User: The target is an ABM domain-containing protein from a Solirubrobacterales bacterium, possibly just one domain of it: MASLVVPAGGVIRVSCATFDPSRLAEVEQMLRDTATYLLPAIKRLNGMLGYYAGASPEGSVVAVSLWDSEDHAKQMASLKKMTVDARKDAEAVGVSPPTIVNHPLAWQI

The starting binder is a nanobody, numbered sequentially along its chain: QVQLQESGGGTVQPGGSLKLSCSAAPELYSRLKLMGWFRQAPGQEREFVAGIDLRESGTYYADSVKGRFTISRDNAMNAVYLQMNSVKAEDTAVYYCAARLGSFDVEEPEWYAYWGQGTQVTVSS

Structure prediction before any mutation:
């Protein structure tokens, strides 16, 4: 089994938002629907090492991605058209504006 | 299971007309942002023909079909239609219904998540 290795200088990108827990099923469907266009676009980017998204029953939705550098993580900004569509879909099911922060890698195991 | 079902293909004379239909599963149709048609002739890449925005106003046409083809929808039937008029030999192809959940770069097939199996249109004398 191959291990995921993030090189020195790698970045953890976290996008986090909230929603009303009673709308969990709607948020889960929104995540599946937006994936149909977000994932192909993200896979074209350089240096993406992993991309994960999920929604908790407590009303938190998160996307976490791993990048080999901050410059490569910043490519997410080039997907404006896709992210505008995804943001509209998220708003329609009550998801708050996200907080997005890039975290330099401290360690991995 | 089949998410999109095309019908209406066949043989038509140059200058004639043909109407293609595509229905979507009801639960899919309610979430779609755009449905449309692509076509592929032998030895060629799949090319955009027409699209219709299901959430906002808008129709889109490839230059080669503008003025001859019209896309429309029927929300009660969860369906879109391609009315093909003044057909030419160059319109001969397999026509694919396609659908998507994003609205950018309408003519690029890679952004379409759902595809029909295709229906043959042949323009011949």
């Amino acid at each position: 089994m191959a291990s995921l290795v993030v090189p020195a200088g790698g970045v953890i990108r976290v996008s986090c938002a909230t929603f009303d827990p009673s709308r969990l099923a709607e948020v889960e469907q929104m995540l599946r629907d937006t994936a149909t266009y977000l994932l192909p676009a993200i896979k074209r980017l350089n240096g993406m090492l992993g991309y994960y998204a999920g929604a908790s029953p407590e009303g938190s939705v998160v996307a976490v991605s791993l990048w080999d550098s901050e410059d490569h993580a910043k490519q997410m900004a080039s997907l404006k058209k896709m992210t505008v569509d995804a943001r509209k879909d998220a708003e329609a099911v009550g998801v708050s504006p996200p907080t997005i922060v890039n975290h330099p890698l401290a360690w991995q195991i | 299971q089949v998410q999109l079902q095309e019908s209406g293909g066949g043989t038509v004379q140059p200058g004639g007309s043909l109407k293609l239909s595509c229905s979507a599963a009801p639960e899919l149709y309610s979430r779609l942002k755009l449905m449309g048609w692509f076509r592929q002739a032998p030895g060629q890449e799949r090319e955009f023909v027409a699209g219709i925005d299901l959430r906002e106003s808008g129709t889109y046409y490839a230059d080669s079909v503008k003025g001859r083809f019209t896309i429309s929808r029927d929300n009660a039937m969860n369906a879109v239609y391609l009315q093909m008029n003044s057909v030419k030999a160059e319109d001969t192809a397999v026509y694919y219904c396609a659908a998507r959940l994003g609205s950018f770069d309408v003519e690029e097939p890679e952004w379409y998540a759902y595809w029909g199996q295709g229906t043959q249109v042949t323009v011949s004398s």

How does it sit on the target?

Advisor: The structures and outcomes here are all computed, so they may differ from what real molecules do. The nanobody lies against target helices, mainly through CDR3. Its L101, F104, W111 and A113 cover a patch that includes the target's T36, Y37, P40, A41 and M82, while its S103 hydrogen-bonds to the target's D85. Salt bridges surround this patch: binder R31 and K33, in CDR1, pair with target D33 and D89, and binder D105 and E110 pair with target K81 and R44.

User: What does the binder mutation L101F do? The leucine rests against the target's D33, T36 and Y37.

Advisor: This mutant ranks worse, and its placement on the target is uncertain. The rigid ring may be hard to accommodate in the loop as it stands.

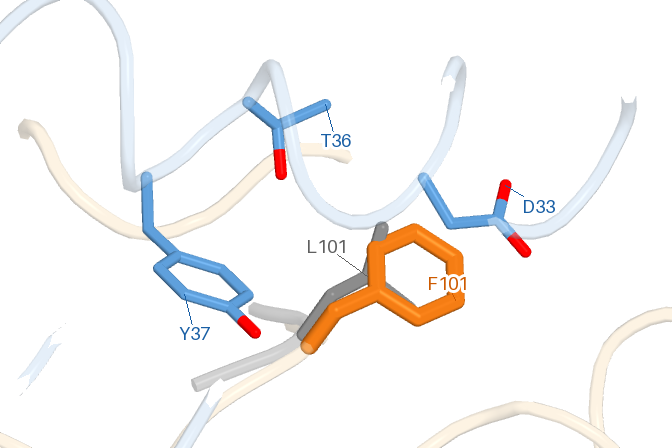
L101F beside target D33, T36 and Y37, with the old side chain gray, the new one orange and target residues blue. The close-ups each come from a single predicted structure, whose polar contacts are dashed; some don't hold up in repeat predictions, and the text doesn't count them.

User: What about G102T, D105E and A113D together in CDR3? G102 grazes target Y37 and D85, D105 pairs with target K81, and A113 touches target T36.

Advisor: The combination is predicted to be deleterious and yields no reliable binding mode. Crowding at 102, a longer acid at 105 or a new charge at 113 could each be responsible.

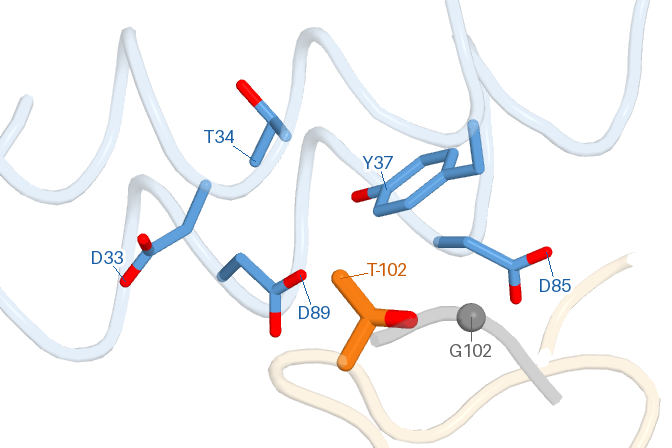
G102T with target D33, Y37, D85 and D89.

User: And E108D? This CDR3 glutamate has no consistent contact with the target.

Advisor: It ranks worse, leaving the pose in doubt. The starting contacts do not explain why a shorter acid should matter here.

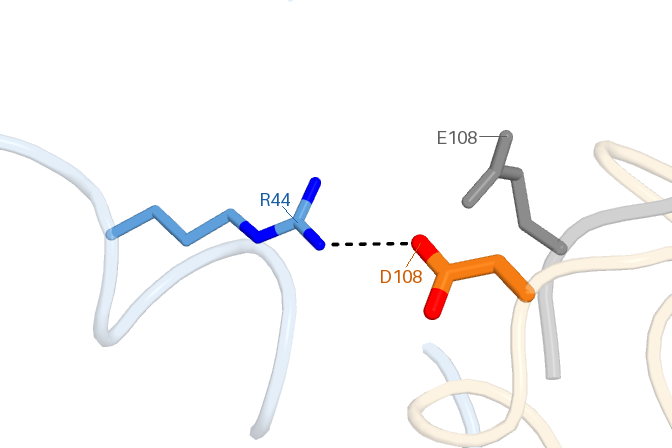
E108D near target R44.

User: Suppose R31G, K33N and E110D come together. Those binder residues form salt bridges with target D33, D89 and R44, respectively.

Advisor: That is a predicted loss, without a dependable pose. Removing two positive charges and shortening an acid plausibly disrupts the pairings, though their effects cannot be separated.

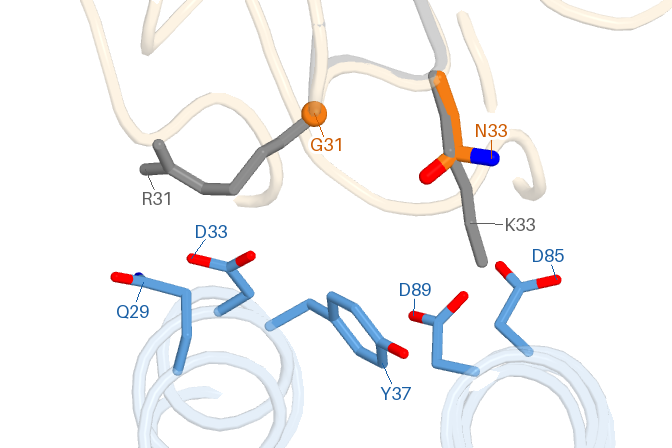
R31G and K33N overlaid on the earlier pose, with target Q29, D33, D85 and D89.

User: How do L101F, F104Y and E110Y fare? L101 lies on target D33, T36 and Y37, F104 on target Y37, K81 and M82, and E110 pairs with target R44.

Advisor: The mutant ranks worse and cannot be placed with confidence. L101F is already unfavorable alone, and tyrosine at 110 gives up the charge that complements the target's arginine.

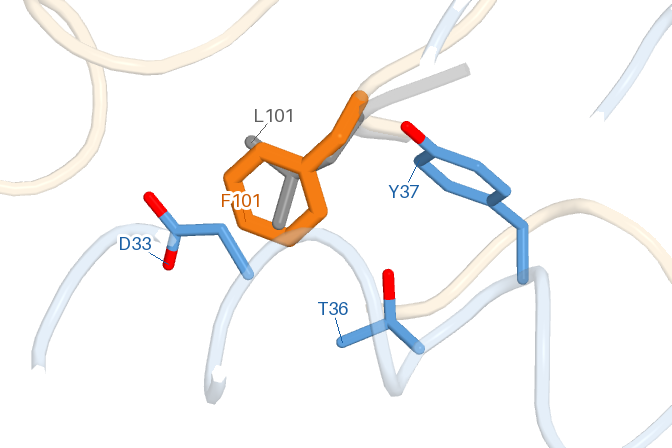
L101F overlaid on the earlier pose, with target D33, T36 and Y37.

User: What of L101W, G102W and D105Q? The leucine and glycine both border target Y37, and the aspartate pairs with target K81.

Advisor: Together they are predicted to be deleterious, and no clear pose emerges. Two adjacent tryptophans may be too bulky, while glutamine cannot form a salt bridge. The starting design remains the best design so far.

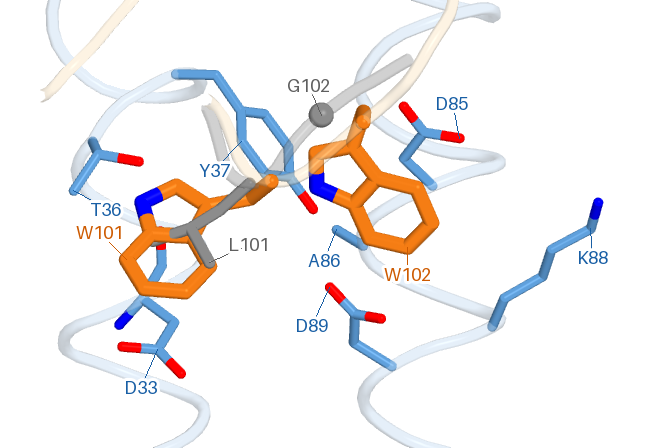
L101W and G102W overlaid on the earlier pose, with target D33, T36, Y37 and D85.

User: How about D53S, L101F and P109E? D53 in CDR2 and P109 in CDR3 make no regular target contact, while L101 meets target D33, T36 and Y37.

Advisor: This is a large predicted gain, and all three mutations carry forward. F101 covers the same target residues as the leucine, and S53 and E109 make no consistent contact. Binder R31 loses its packing against target D33 but keeps the salt bridge. Since L101F alone ranks worse, one or both companions evidently matter, perhaps by letting the loops settle around the ring.

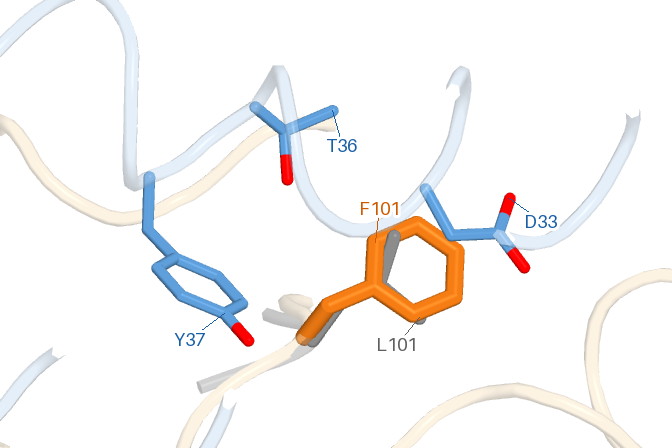
L101F against target D33, T36 and Y37.

User: From that design, what does F104Y do? The phenylalanine nestles against target Y37, K81 and M82.

Advisor: It is predicted to be neutral, so F104 stays. The tyrosine lies along target K80, K81, V84 and D85, with a backbone hydrogen bond to D85. It seems to trade one set of contacts for a comparable one.

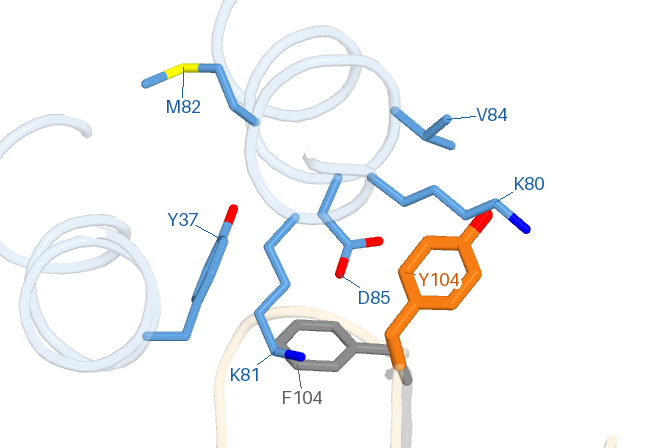
F104Y among target Y37, K80, K81, M82, V84 and D85.

User: And L34I, at a CDR1 position with no stable target contact?

Advisor: It ranks better and joins the best design so far. The isoleucine does not engage the target either, so contacts offer no explanation. Its branching might help support the neighboring loop residues.

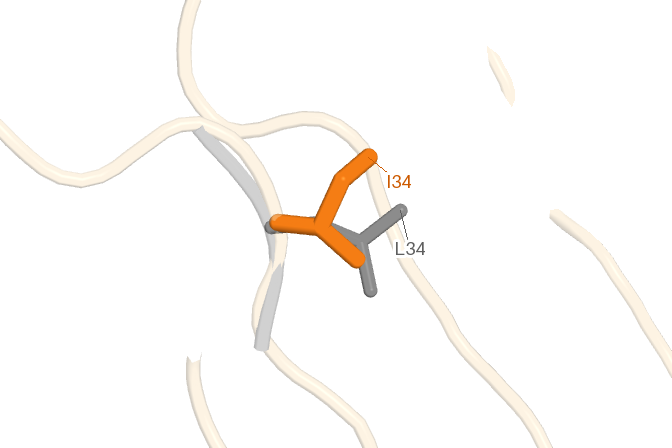
L34I, with no target residue close enough to be drawn.

User: What happens with R31H, G102S and F104W? R31 touches target Q29 and pairs with D33, G102 skims target Y37 and D85, and F104 rests on target Y37, K81 and M82.

Advisor: The mutant ranks far worse, with no trustworthy pose. Histidine is a shorter, mostly uncharged substitute for arginine, and the other two mutations add bulk at the interface. Any of these could contribute.

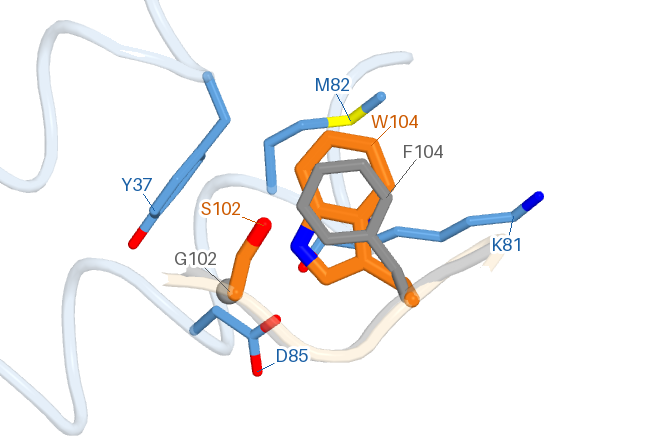
G102S and F104W overlaid on the earlier pose, with target Y37, K81, M82 and D85.

User: What about D105Y alone? The aspartate lies against target K81 and forms a salt bridge with it.

Advisor: A predicted loss follows. The tyrosine only brushes target M82. Binder R31 regains packing on target D33 and binder S103 regains a hydrogen bond to target D85, but these apparently do not make up for the missing charge pair.

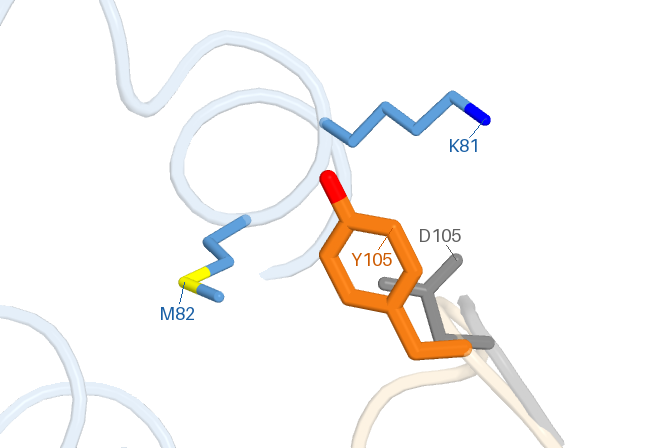
D105Y near target K81 and M82.

User: How do F101N, S103R and D105W do? F101 covers target D33, T36 and Y37, the S103 backbone hydrogen-bonds to target D85, and D105 pairs with target K81.

Advisor: They rank far worse, and the binding mode is unresolved. The mutant gives up an aromatic surface and a salt bridge while putting a long side chain in a serine's place, so no single cause stands out.

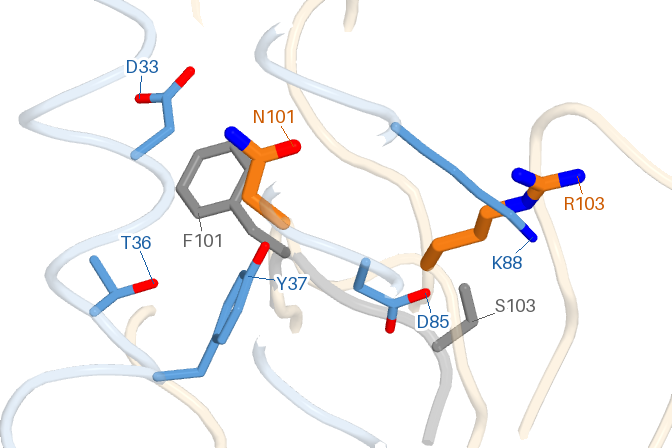
F101N and S103R overlaid on the earlier pose, with target D33, T36, Y37, D85 and K88.

User: And G102S by itself, where the glycine makes only glancing contact with target Y37 and D85?

Advisor: It is predicted to be strongly deleterious. The serine does press against both residues, but more contact need not mean a better fit. The gap may be too tight for a side chain, or the loop may need glycine's backbone freedom. Either would fit the mutants with threonine or tryptophan here too.

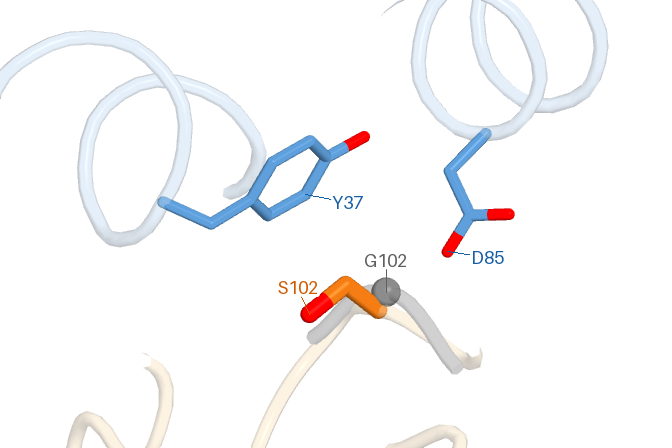
G102S beside target Y37 and D85.

User: What does D105T do in place of the aspartate that pairs with target K81?

Advisor: It gives a large predicted loss. The threonine hydrogen-bonds to K81, and binder S103 adds a hydrogen bond to target D85. Taken with D105Y, this suggests that a neutral polar group cannot replace the negative charge.

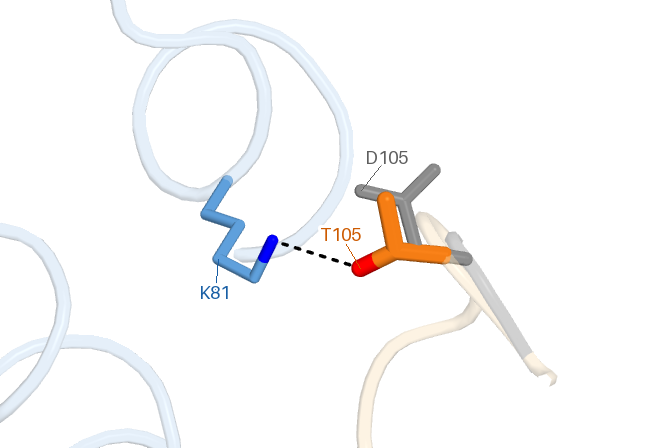
D105T next to target K81.

User: How about R31L? The arginine leans on target Q29 and forms a salt bridge with target D33.

Advisor: The mutant ranks far worse and has no well-defined pose. Leucine offers a hydrocarbon surface but nothing to pair with the target's acid, which probably matters.

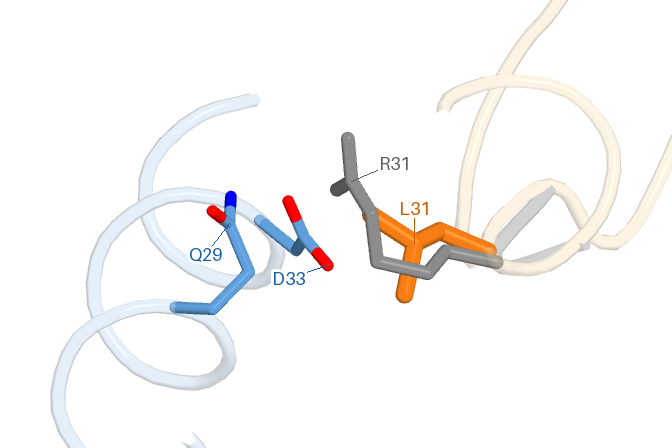
R31L overlaid on the earlier pose, with target Q29 and D33.

User: And R31K, replacing the same partner of target Q29 and D33?

Advisor: This is also a large predicted loss, again with uncertain placement. Positive charge alone seems insufficient. Arginine's longer reach and flat guanidinium group, which can donate several hydrogen bonds, may be what suits this site.

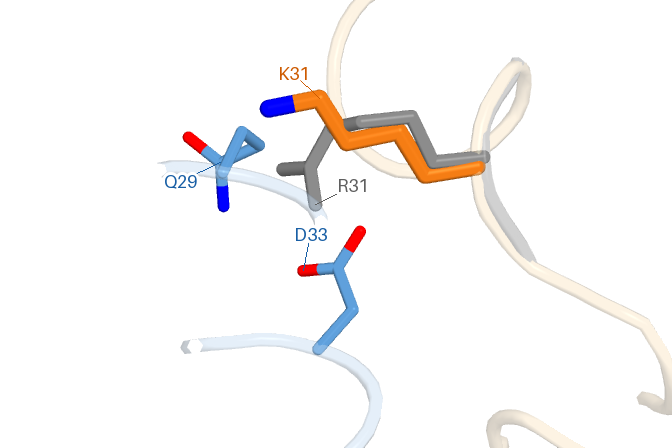
R31K overlaid on the earlier pose, with target Q29 and D33.

User: What about W111F in CDR3? In the best design so far, the tryptophan contacts target Y37, A41 and M82.

Advisor: It is predicted to be beneficial and is kept. F111 sits against target Y37, P40, A41, R44 and K81. Binder E56 gains a salt bridge to target K88, and binder S103 gains a hydrogen bond to target D85. Binder F104 leaves target Y37 and M82 and picks up K80. The smaller ring may let the whole interface settle more comfortably.

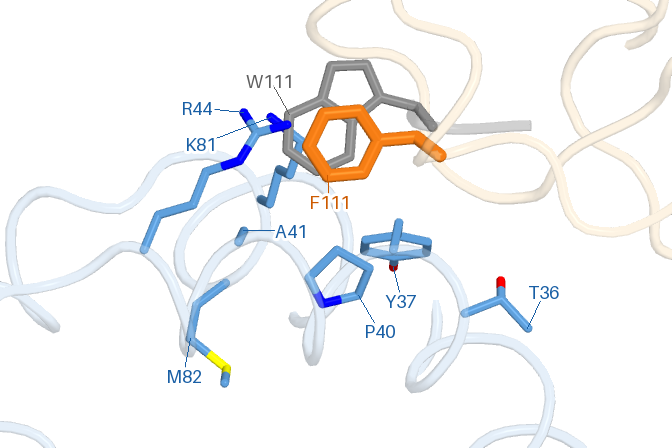
W111F among target Y37, P40, A41, R44, K81 and M82.

User: Where does that leave the design?

Advisor: The best overall carries L34I, D53S, L101F, P109E and W111F. It ranks far better than the start and has a confidently predicted interface. Its sequence is: QVQLQESGGGTVQPGGSLKLSCSAAPELYSRLKIMGWFRQAPGQEREFVAGISLRESGTYYADSVKGRFTISRDNAMNAVYLQMNSVKAEDTAVYYCAARFGSFDVEEEEFYAYWGQGTQVTVSS

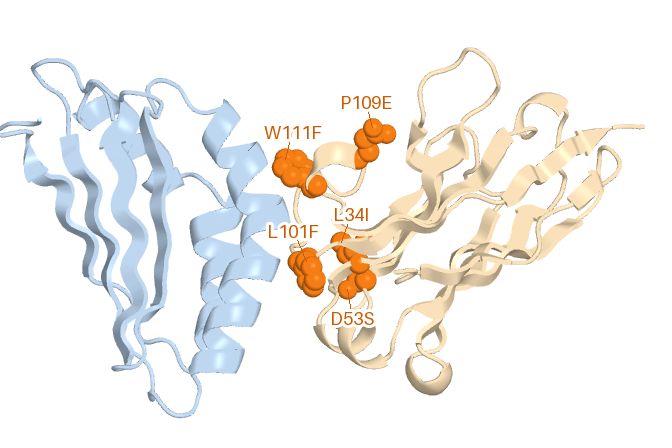
The final complex, with the target pale blue, the binder pale orange and side chains that differ from the start as orange spheres.

User: What does this target want from a binder?

Advisor: The predictions favor a compact aromatic center in CDR3. Binder F101 covers target D33, T36 and Y37, F111 lies around target Y37, P40 and A41, and F104 follows the target helix from K80 to D85. Tyrosine does about as well at 104 in the design where it is tried alone. Among these rings, the binder keeps glycine at 102, a serine at 103 that hydrogen-bonds to target D85, and a small alanine at 113 against target T36.

Around that center, the predictions favor complementary charges. Single mutations most clearly support binder R31 opposite target D33 and binder D105 opposite target K81. The final model also pairs binder K33 with target D89, binder E56 with target K88, and binder E108 and E110 with target R44.

Residues without target contacts count too: I34 is favored, and F101 appears in a better-ranked design only alongside S53 and E109. The changes to avoid, on these predictions, are replacing R31 even with lysine, neutralizing D105, shortening E108 and adding a side chain at 102.